Student: How can a small helical binder grip a surface that mixes greasy patches with polar and charged groups?

Tutor: It has to cover the exposed rings and hydrocarbon while giving partners to any polar groups it shields from water. Here that surface belongs to neutrophil immunoglobulin-like receptor 1 isoform X1, from Mastomys coucha. The structures and binding effects we discuss are inferred by computation, not observed.

Student: The target sequence is: MIFTSTAVLCLGLTLGLRSLVLAGDPYSKPRLSVLDSSIVNAGENVTFQCISWQKYDVFILTKEGEPKFSRTLDSQYIFTGHLQAIFSVGPMTPSNSGTFRCYGYYKRNPQKWSMPSDPLEIHVSGEATPSMTQSIAQTLNYMP

Our first reference, a 71-residue minibinder, is: PSREARQEELQRNYIFLQIVKRNAKPGNAPRVRRLEREFDEIYDNFDDYSDEEFEDKMEDLQKDMDEVLMD

Structure prediction before any mutation:
């Protein structure tokens, strides 16, 4: 009886430790999401959330193909216990369409970053009527 | 390495440069400005480098940034 109870407690603690170790990779990837819509009109801003259970001090937003695109924000706790950064990017143009990723790092070791988040695709529509009318006029002059 | 791979490596080094700027001691401001010029030269001309030249320049830049950050 006592042995069986001890074995159950040890197993429960071991399972808890294994879950904590698996979730406790100190450089696991954060999650990148769009808080609004991934369908964005030209001239609007996109609000990204980079979020993690890891206690990263800083989050970084990147865009594939744009080496000088970088947004860096200190993390903030939210009431769930996660760390996050909220990035506002814009006003968007169709050239801002593409693939975004985020990373986390600890200030105590700024040379080492997390695994990258999964990529997030953003598509920007150029539907502003004055801009579309101007573009159509240029296209019509260009086409015989 | 593809042109996309060079752009990704440039971006990682640009981000690290921003970290160095944020964390460097005030007395290292001139060194940070030199790092910025070094990055910009590589960035503006990266299509002109051979793969080996590009990697050497990235490695040198990383070493210089590490020295400023660690100082």
């Amino acid at each position: 009886m006592i042995f069986t109870s001890t074995a159950v407690l040890c197993l429960g603690l071991t399972l808890g430790l294994r879950s904590l170790v698996l979730a406790g990779d100190p450089y696991s990837k954060p999650r990148l999401s769009v808080l609004d819509s991934s369908i964005v009109n030209a001239g609007e801003n996109v609000t990204f959330q980079c979020i993690s259970w890891q206690k990263y001090d800083v989050f970084i937003l990147t865009k594939e193909g744009e080496p000088k695109f970088s947004r860096t924000l200190d993390s903030q706790y939210i009431f769930t216990g996660h760390l996050q950064a909220i990035f506002s990017v814009g006003p968007m143009t169709p050239s801002n369409s593409g693939t975004f990723r985020c990373y986390g790092y600890y200030k105590r070791n700024p040379q080492k970053w997390s695994m990258p988040s999964d990529p997030l695709e953003i598509h920007v529509s150029g539907e502003a009527t004055p801009s579309m009318t101007q573009s159509i006029a240029q296209t019509l002059n260009y086409m015989p | 390495p593809s042109r996309e791979a060079r752009q990704e490596e440039l971006q990682r080094n640009y981000i690290f440069l921003q970290i160095v700027k944020r964390n460097a001691k005030p007395g290292n401001a001139p060194r940070v400005r030199r790092l910025e010029r070094e990055f910009d030269e590589i960035y503006d001309n990266f299509d002109d480098y051979s793969d080996e030249e590009f990697e050497d320049k990235m490695e040198d830049l990383q070493k210089d940034m590490d020295e400023v950050l660690m100082d």

What happens with I to V at binder position 15 and D to S at position 40?

Tutor: I15, on helix 1, rests against the target's I60 and W113, while D40, on helix 2, forms a salt bridge with its K68. The mutant is a poorer predicted binder. V15 touches only I60, and S40 offers K68 just a hydrogen bond. Either loss could matter.

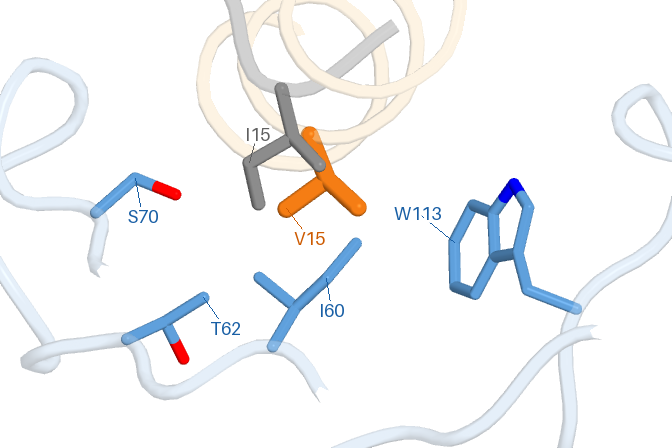
I to V at position 15 near target I60, T62, S70 and W113, with the old side chain gray, the new one orange and target residues blue. Throughout, dashed lines are the polar contacts of just the one model drawn; the description keeps to bonds found in a majority of the models.

Student: And Y to D at position 14 with I to F at position 15?

Tutor: Y14 lies against target K68 and S70, next to I15's contact with I60 and W113. This is a far poorer predicted binder, with no reliable placement on the target. Aspartate may cover too little, or phenylalanine may crowd its neighbors.

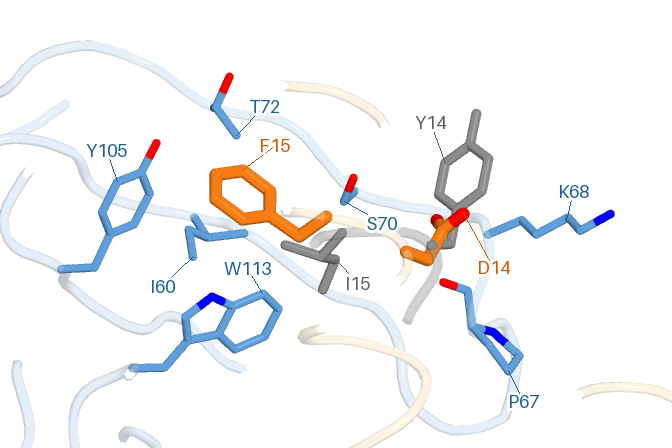
Y to D at position 14 and I to F at position 15, with target I60, K68, S70 and W113.

Student: What about Q to L at position 7 with I to V at position 15?

Tutor: Q7 leans on target P67, and I15 on I60 and W113. The pair gives a better predicted binder and becomes the reference. L7 stays on P67, V15 reaches both its partners this time, and binder R22 gains a hydrogen bond to target T72. Leucine plausibly suits proline's nonpolar ring. Since valine appears in both a gain and a loss, its companion replacement seems to matter.

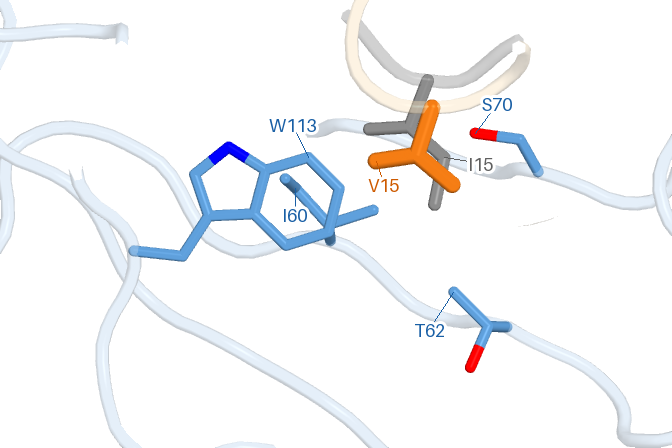
I to V at position 15, beside target I60, T62, S70 and W113.

Student: Suppose we make Q to E at position 11, V to P at position 15 and R to N at position 22.

Tutor: Q11 touches target T62 and P67 and hydrogen-bonds to the backbone of K63 and E66. V15 covers I60 and W113, and R22 engages T72 and D74. The result is a much poorer predicted binder without a dependable pose. Proline inside a helix is an obvious suspect, though the charge changes may also hurt.

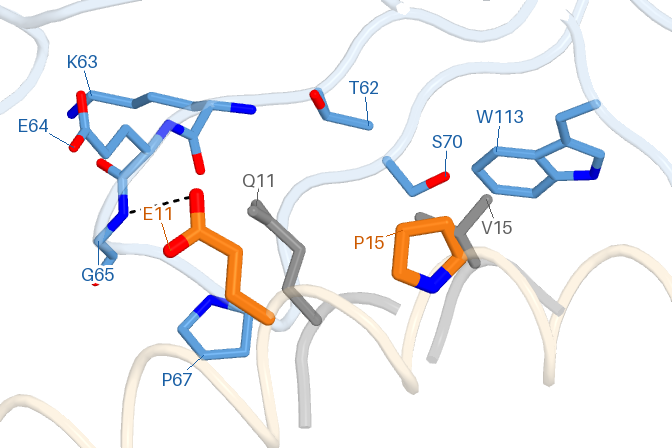
Q to E at position 11 and V to P at position 15, with target T62, K63, P67 and W113.

Student: How about R to Q at position 12, F to L at position 16 and I to M at position 19?

Tutor: R12 grazes target W113, F16 meets Q111, and I19 sits against Y105 and P110. This mutant is a far poorer predicted binder. Its docking is uncertain, so there are no trustworthy contacts to explain why.

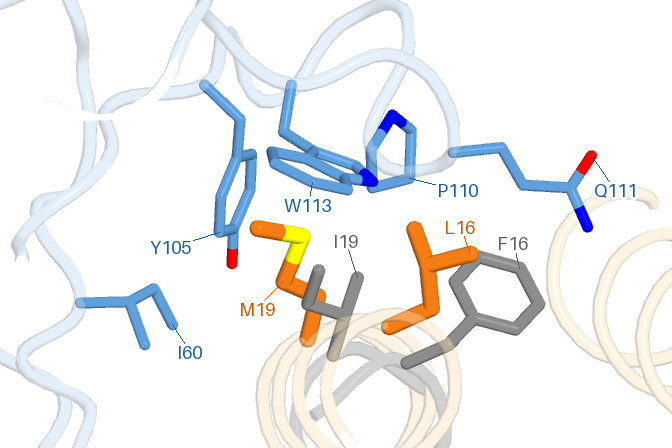
F to L at position 16 and I to M at position 19, near target Y105, P110, Q111 and W113.

Student: What of Q to R at position 11 with Y to F at position 43?

Tutor: Q11 bonds to the target's backbone beside T62 and P67, and Y43, on helix 2, covers target P67 and K68. We get a poorer predicted binder. F43 keeps those contacts. R11 exchanges the backbone bonds for bonds to target T62 and Y103, while binder R22 loses its bond to T72. Arginine may be too long here.

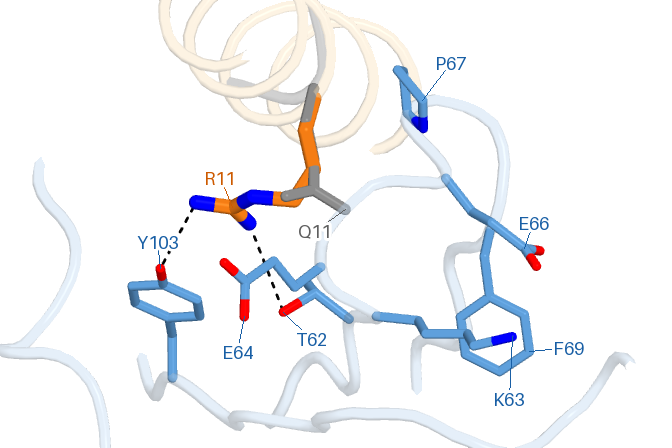
Q to R at position 11, among target T62, K63, E66, P67 and Y103.

Student: And Q to T at position 11, F to Y at position 16 and L to F at position 69?

Tutor: Q11 has those same contacts, F16 lies on target Q111, and L69, on helix 3, only brushes P110. This is a far better predicted binder, and all three replacements enter the reference. T11 fits against T62 and P67 without the backbone bonds, Y16 adds a hydrogen bond to Q111, and binder F69 settles on P110. L7 also reaches target G65. A closer fit is plausible, but no single replacement can take the credit.

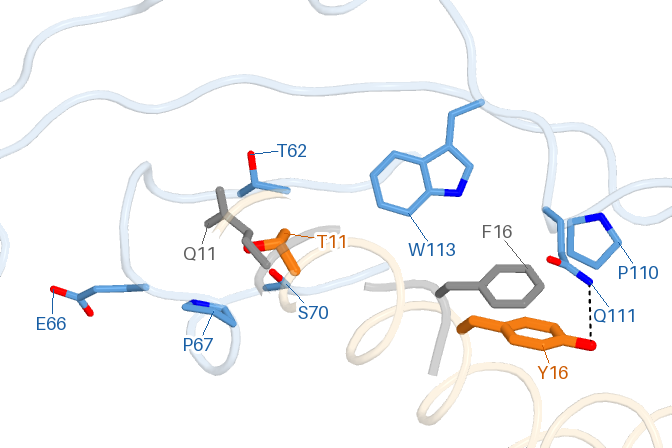
Q to T at position 11 and F to Y at position 16, with target T62, P67 and Q111.

Student: What follows from T to R at position 11 and R to L at position 12?

Tutor: T11 nestles against target T62 and P67, and R12 against W113. The mutant is a much poorer predicted binder. L12 keeps W113 and R11 again bonds to T62 and Y103, but the binder shifts and its D66 loses a hydrogen bond to target Q111. Arginine's new bonds may come at the expense of the overall fit.

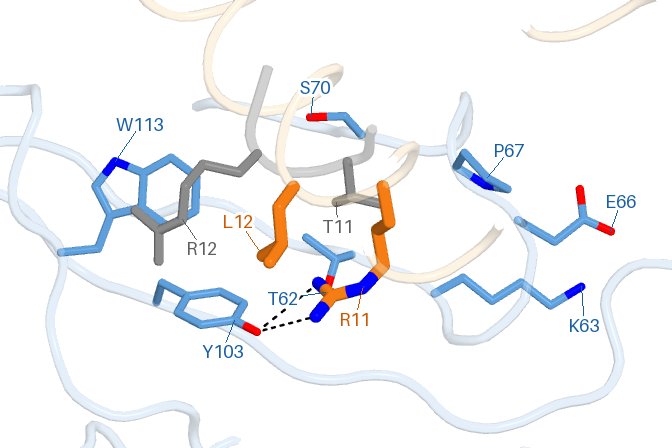
T to R at position 11 and R to L at position 12, near target T62, P67, Y103 and W113.

Student: Consider Y to F at position 14, R to I at position 22 and F to M at position 39.

Tutor: Y14 now covers target P67 and K68, R22 bonds to T72, and F39 flanks K68. Together the replacements make a far poorer predicted binder. F14 holds its contacts, but I22 and M39 find no lasting partner, which suggests that their lost interactions matter.

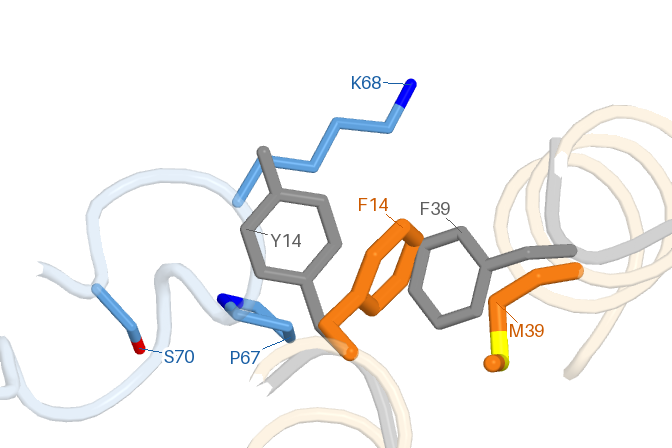
Y to F at position 14 and F to M at position 39, around target P67, K68 and S70.

Student: What about R to Y at both position 12 and position 22?

Tutor: These arginines meet target W113 and T72, respectively. That mutant is a poorer predicted binder. Y12 keeps W113 and adds packing and a backbone hydrogen bond at Q111, but Y22 loses steady contact. The gain apparently fails to offset the loss.

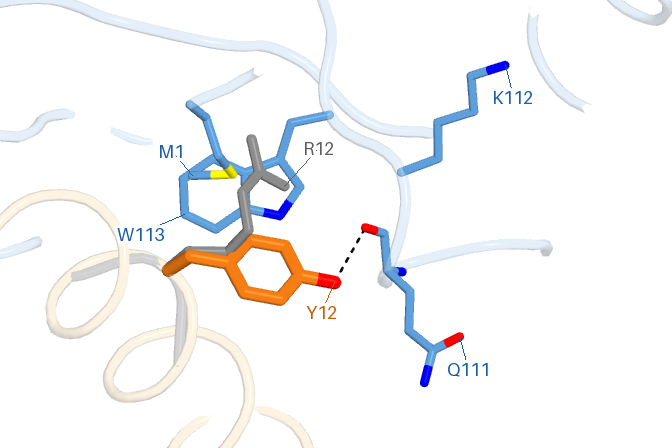
R to Y at position 12 near target Q111 and W113, with the old binder overlaid on the new pose.

Student: And Y to F at position 43 with F to L at position 69?

Tutor: Y43 covers target P67 and K68, and binder F69 rests on P110. This is a comparable predicted binder, and the reference stands. F43 retains both contacts, while L69 slips off the target. Unless the effects cancel, neither that hydroxyl nor the ring at position 69 contributes much.

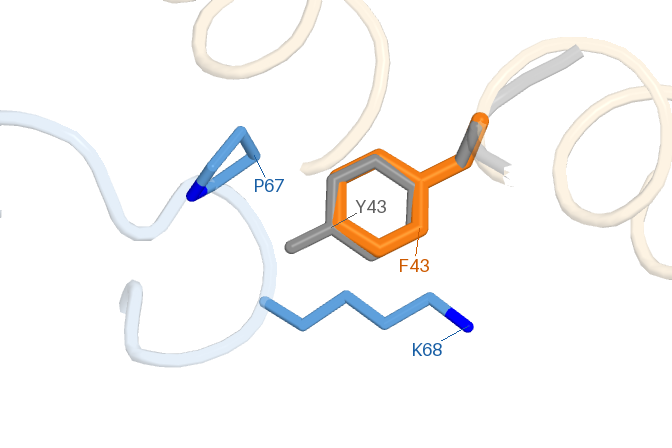
Y to F at position 43, beside target P67 and K68.

Student: Now take R to Q at position 12, Y to L at position 16 and R to Q at position 22.

Tutor: R12 touches target W113, Y16 bonds to Q111, and R22 bonds to T72. A poorer predicted binder results. Both glutamines preserve those contacts, and L16 still touches Q111 but cannot hydrogen-bond through its side chain. That, or removing the positive charges, may be the cost.

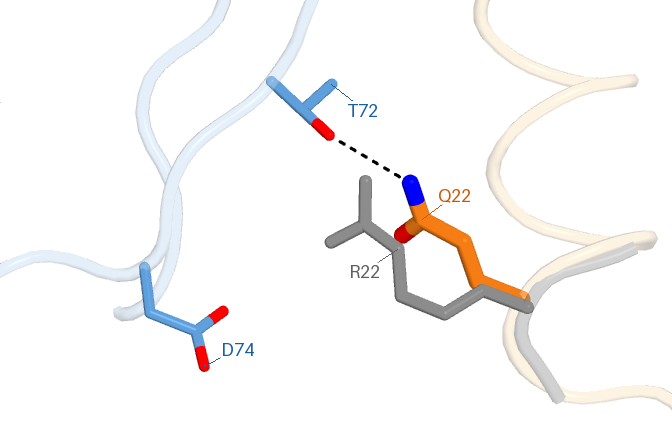
R to Q at position 22, with target T72 and D74.

Student: How do Y to T at position 43 and Q to L at position 62 fare?

Tutor: Y43 lies over target P67 and K68, whereas binder Q62 has no regular partner. The mutant is a poorer predicted binder. T43 loses both contacts, and L62 merely skims target Q111. Since phenylalanine keeps those contacts, position 43 probably needs a ring's reach.

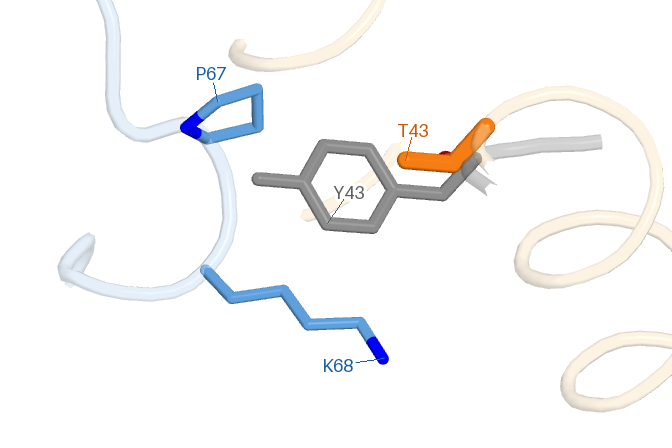
Y to T at position 43, near target P67 and K68.

Student: What about L to I at position 10 with F to A at position 39?

Tutor: L10 contacts target P67, and F39 contacts K68. This is a poorer predicted binder too. I10 stays on P67 and binder Q18 gains hydrogen bonds to target S70, but A39 cannot reach K68. As with methionine, losing the ring beside lysine's hydrocarbon stem may be costly.

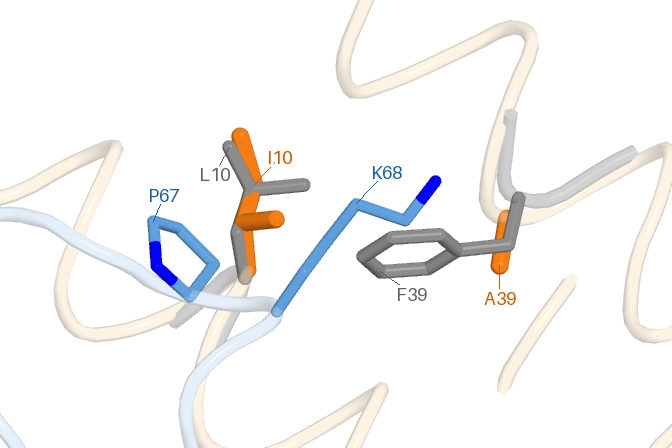
L to I at position 10 and F to A at position 39, with target P67 and K68.

Student: And T to Y at position 11, D to E at position 40 and D to N at position 66?

Tutor: T11 fits against target T62 and P67, D40 pairs with K68, and D66 bonds to Q111. The combination is a far poorer predicted binder with no convincing pose. Bulk at position 11 would echo the arginine results, but it isn't isolated here.

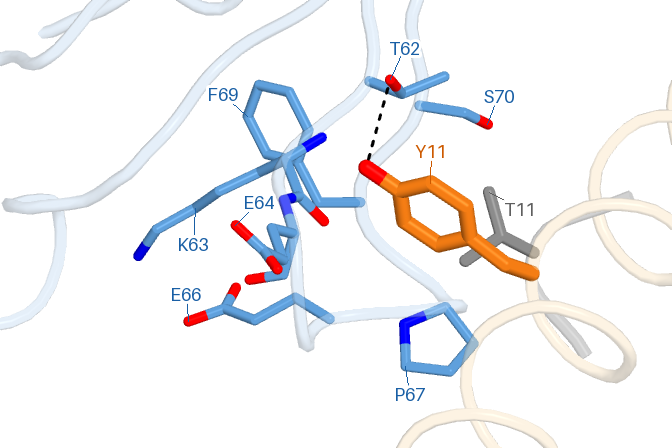
T to Y at position 11, among target T62, K63, E66 and P67.

Student: Suppose we combine L to F at position 7, Y to E at position 14 and D to E at position 40.

Tutor: L7 touches target G65 and P67, Y14 covers P67 and K68, and D40 pairs with K68. That makes a much poorer predicted binder. F7 and E40 keep their interactions, but E14 only grazes P67 and S70. With the aspartate result, this suggests that an acid cannot replace the ring at position 14, even near a lysine.

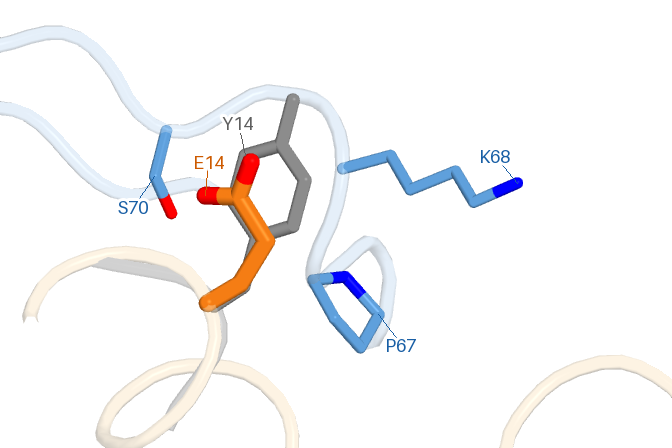
Y to E at position 14, beside target P67, K68 and S70.

Student: What of I to V at position 19 with F to Y at position 39?

Tutor: I19 meets target Y105 and P110, and F39 lies along K68. This mutant is a better predicted binder and takes over as the reference. V19 keeps only P110, Y39 stays on K68, and L7 leaves G65. Tyrosine may suit lysine's partly polar surroundings, but the contacts don't explain the gain.

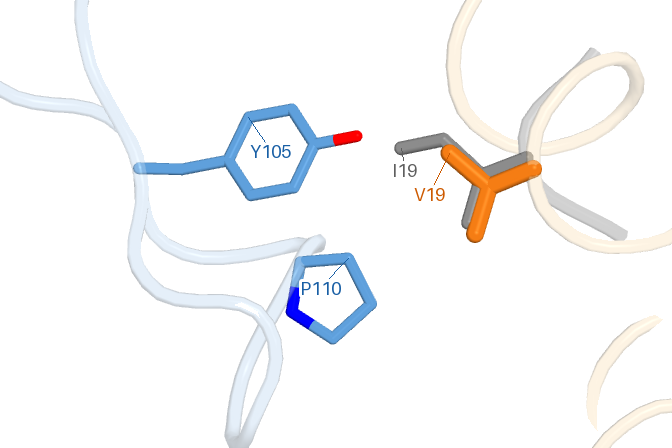
I to V at position 19, with target Y105 and P110.

Student: And L to W at position 7, T to L at position 11 and R to Y at position 12?

Tutor: L7 rests on target P67, T11 on T62 and P67, and R12 on W113. Here we have a far poorer predicted binder. All those contacts persist, and Y12 adds a bond to Q111's backbone, so the cause is unclear. The larger side chains at positions 7 and 11 may fit less comfortably.

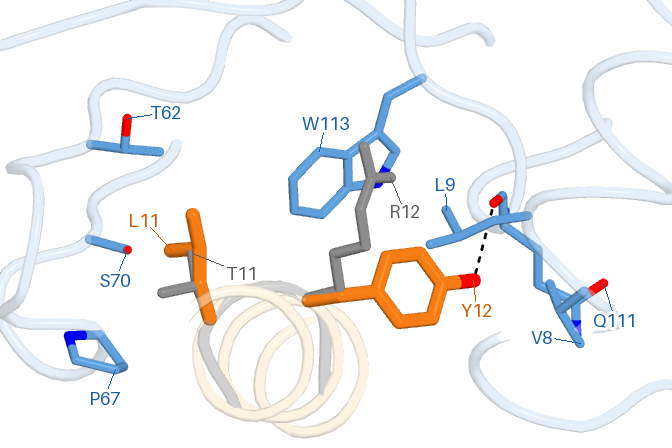
T to L at position 11 and R to Y at position 12 near target T62, P67, Q111 and W113, with the old binder overlaid on the new pose.

Student: Which design comes out best overall?

Tutor: The current reference, which carries L7, T11, V15, Y16, V19, Y39 and F69. It is a far better predicted binder than the starting design, with a confidently modelled interface.

Its sequence is: PSREARLEELTRNYVYLQVVKRNAKPGNAPRVRRLEREYDEIYDNFDDYSDEEFEDKMEDLQKDMDEVFMD

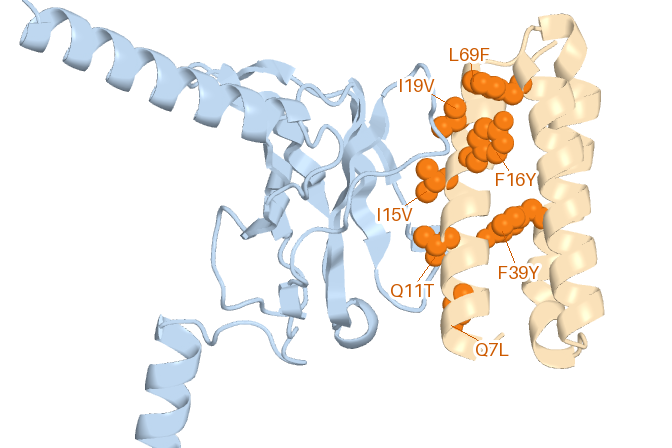
The final complex, with the target pale blue, the binder pale orange and side chains that differ from the start as orange spheres.

Student: So what does this target want from a binder?

Tutor: The predictions favor enclosing the target's P67 and K68, using leucines at binder positions 7 and 10, a compact threonine at 11, aromatic rings at 14, 39 and 43, and an aspartate at 40 for lysine's charge. They also favor valines at 15 and 19 against target I60, W113 and P110, with binder R12 on W113, Y16 and D66 at Q111, and R22 bonding to T72. The ring at position 69 looks optional.

They disfavor long or bulky side chains at 11, acids at 14, proline within helix 1, and replacements that lose contact at 22, 39 or 43. Because the replacements come in groups, each preference is an inference, but extra hydrogen bonds repeatedly fail to rescue predicted binding when other contacts are lost.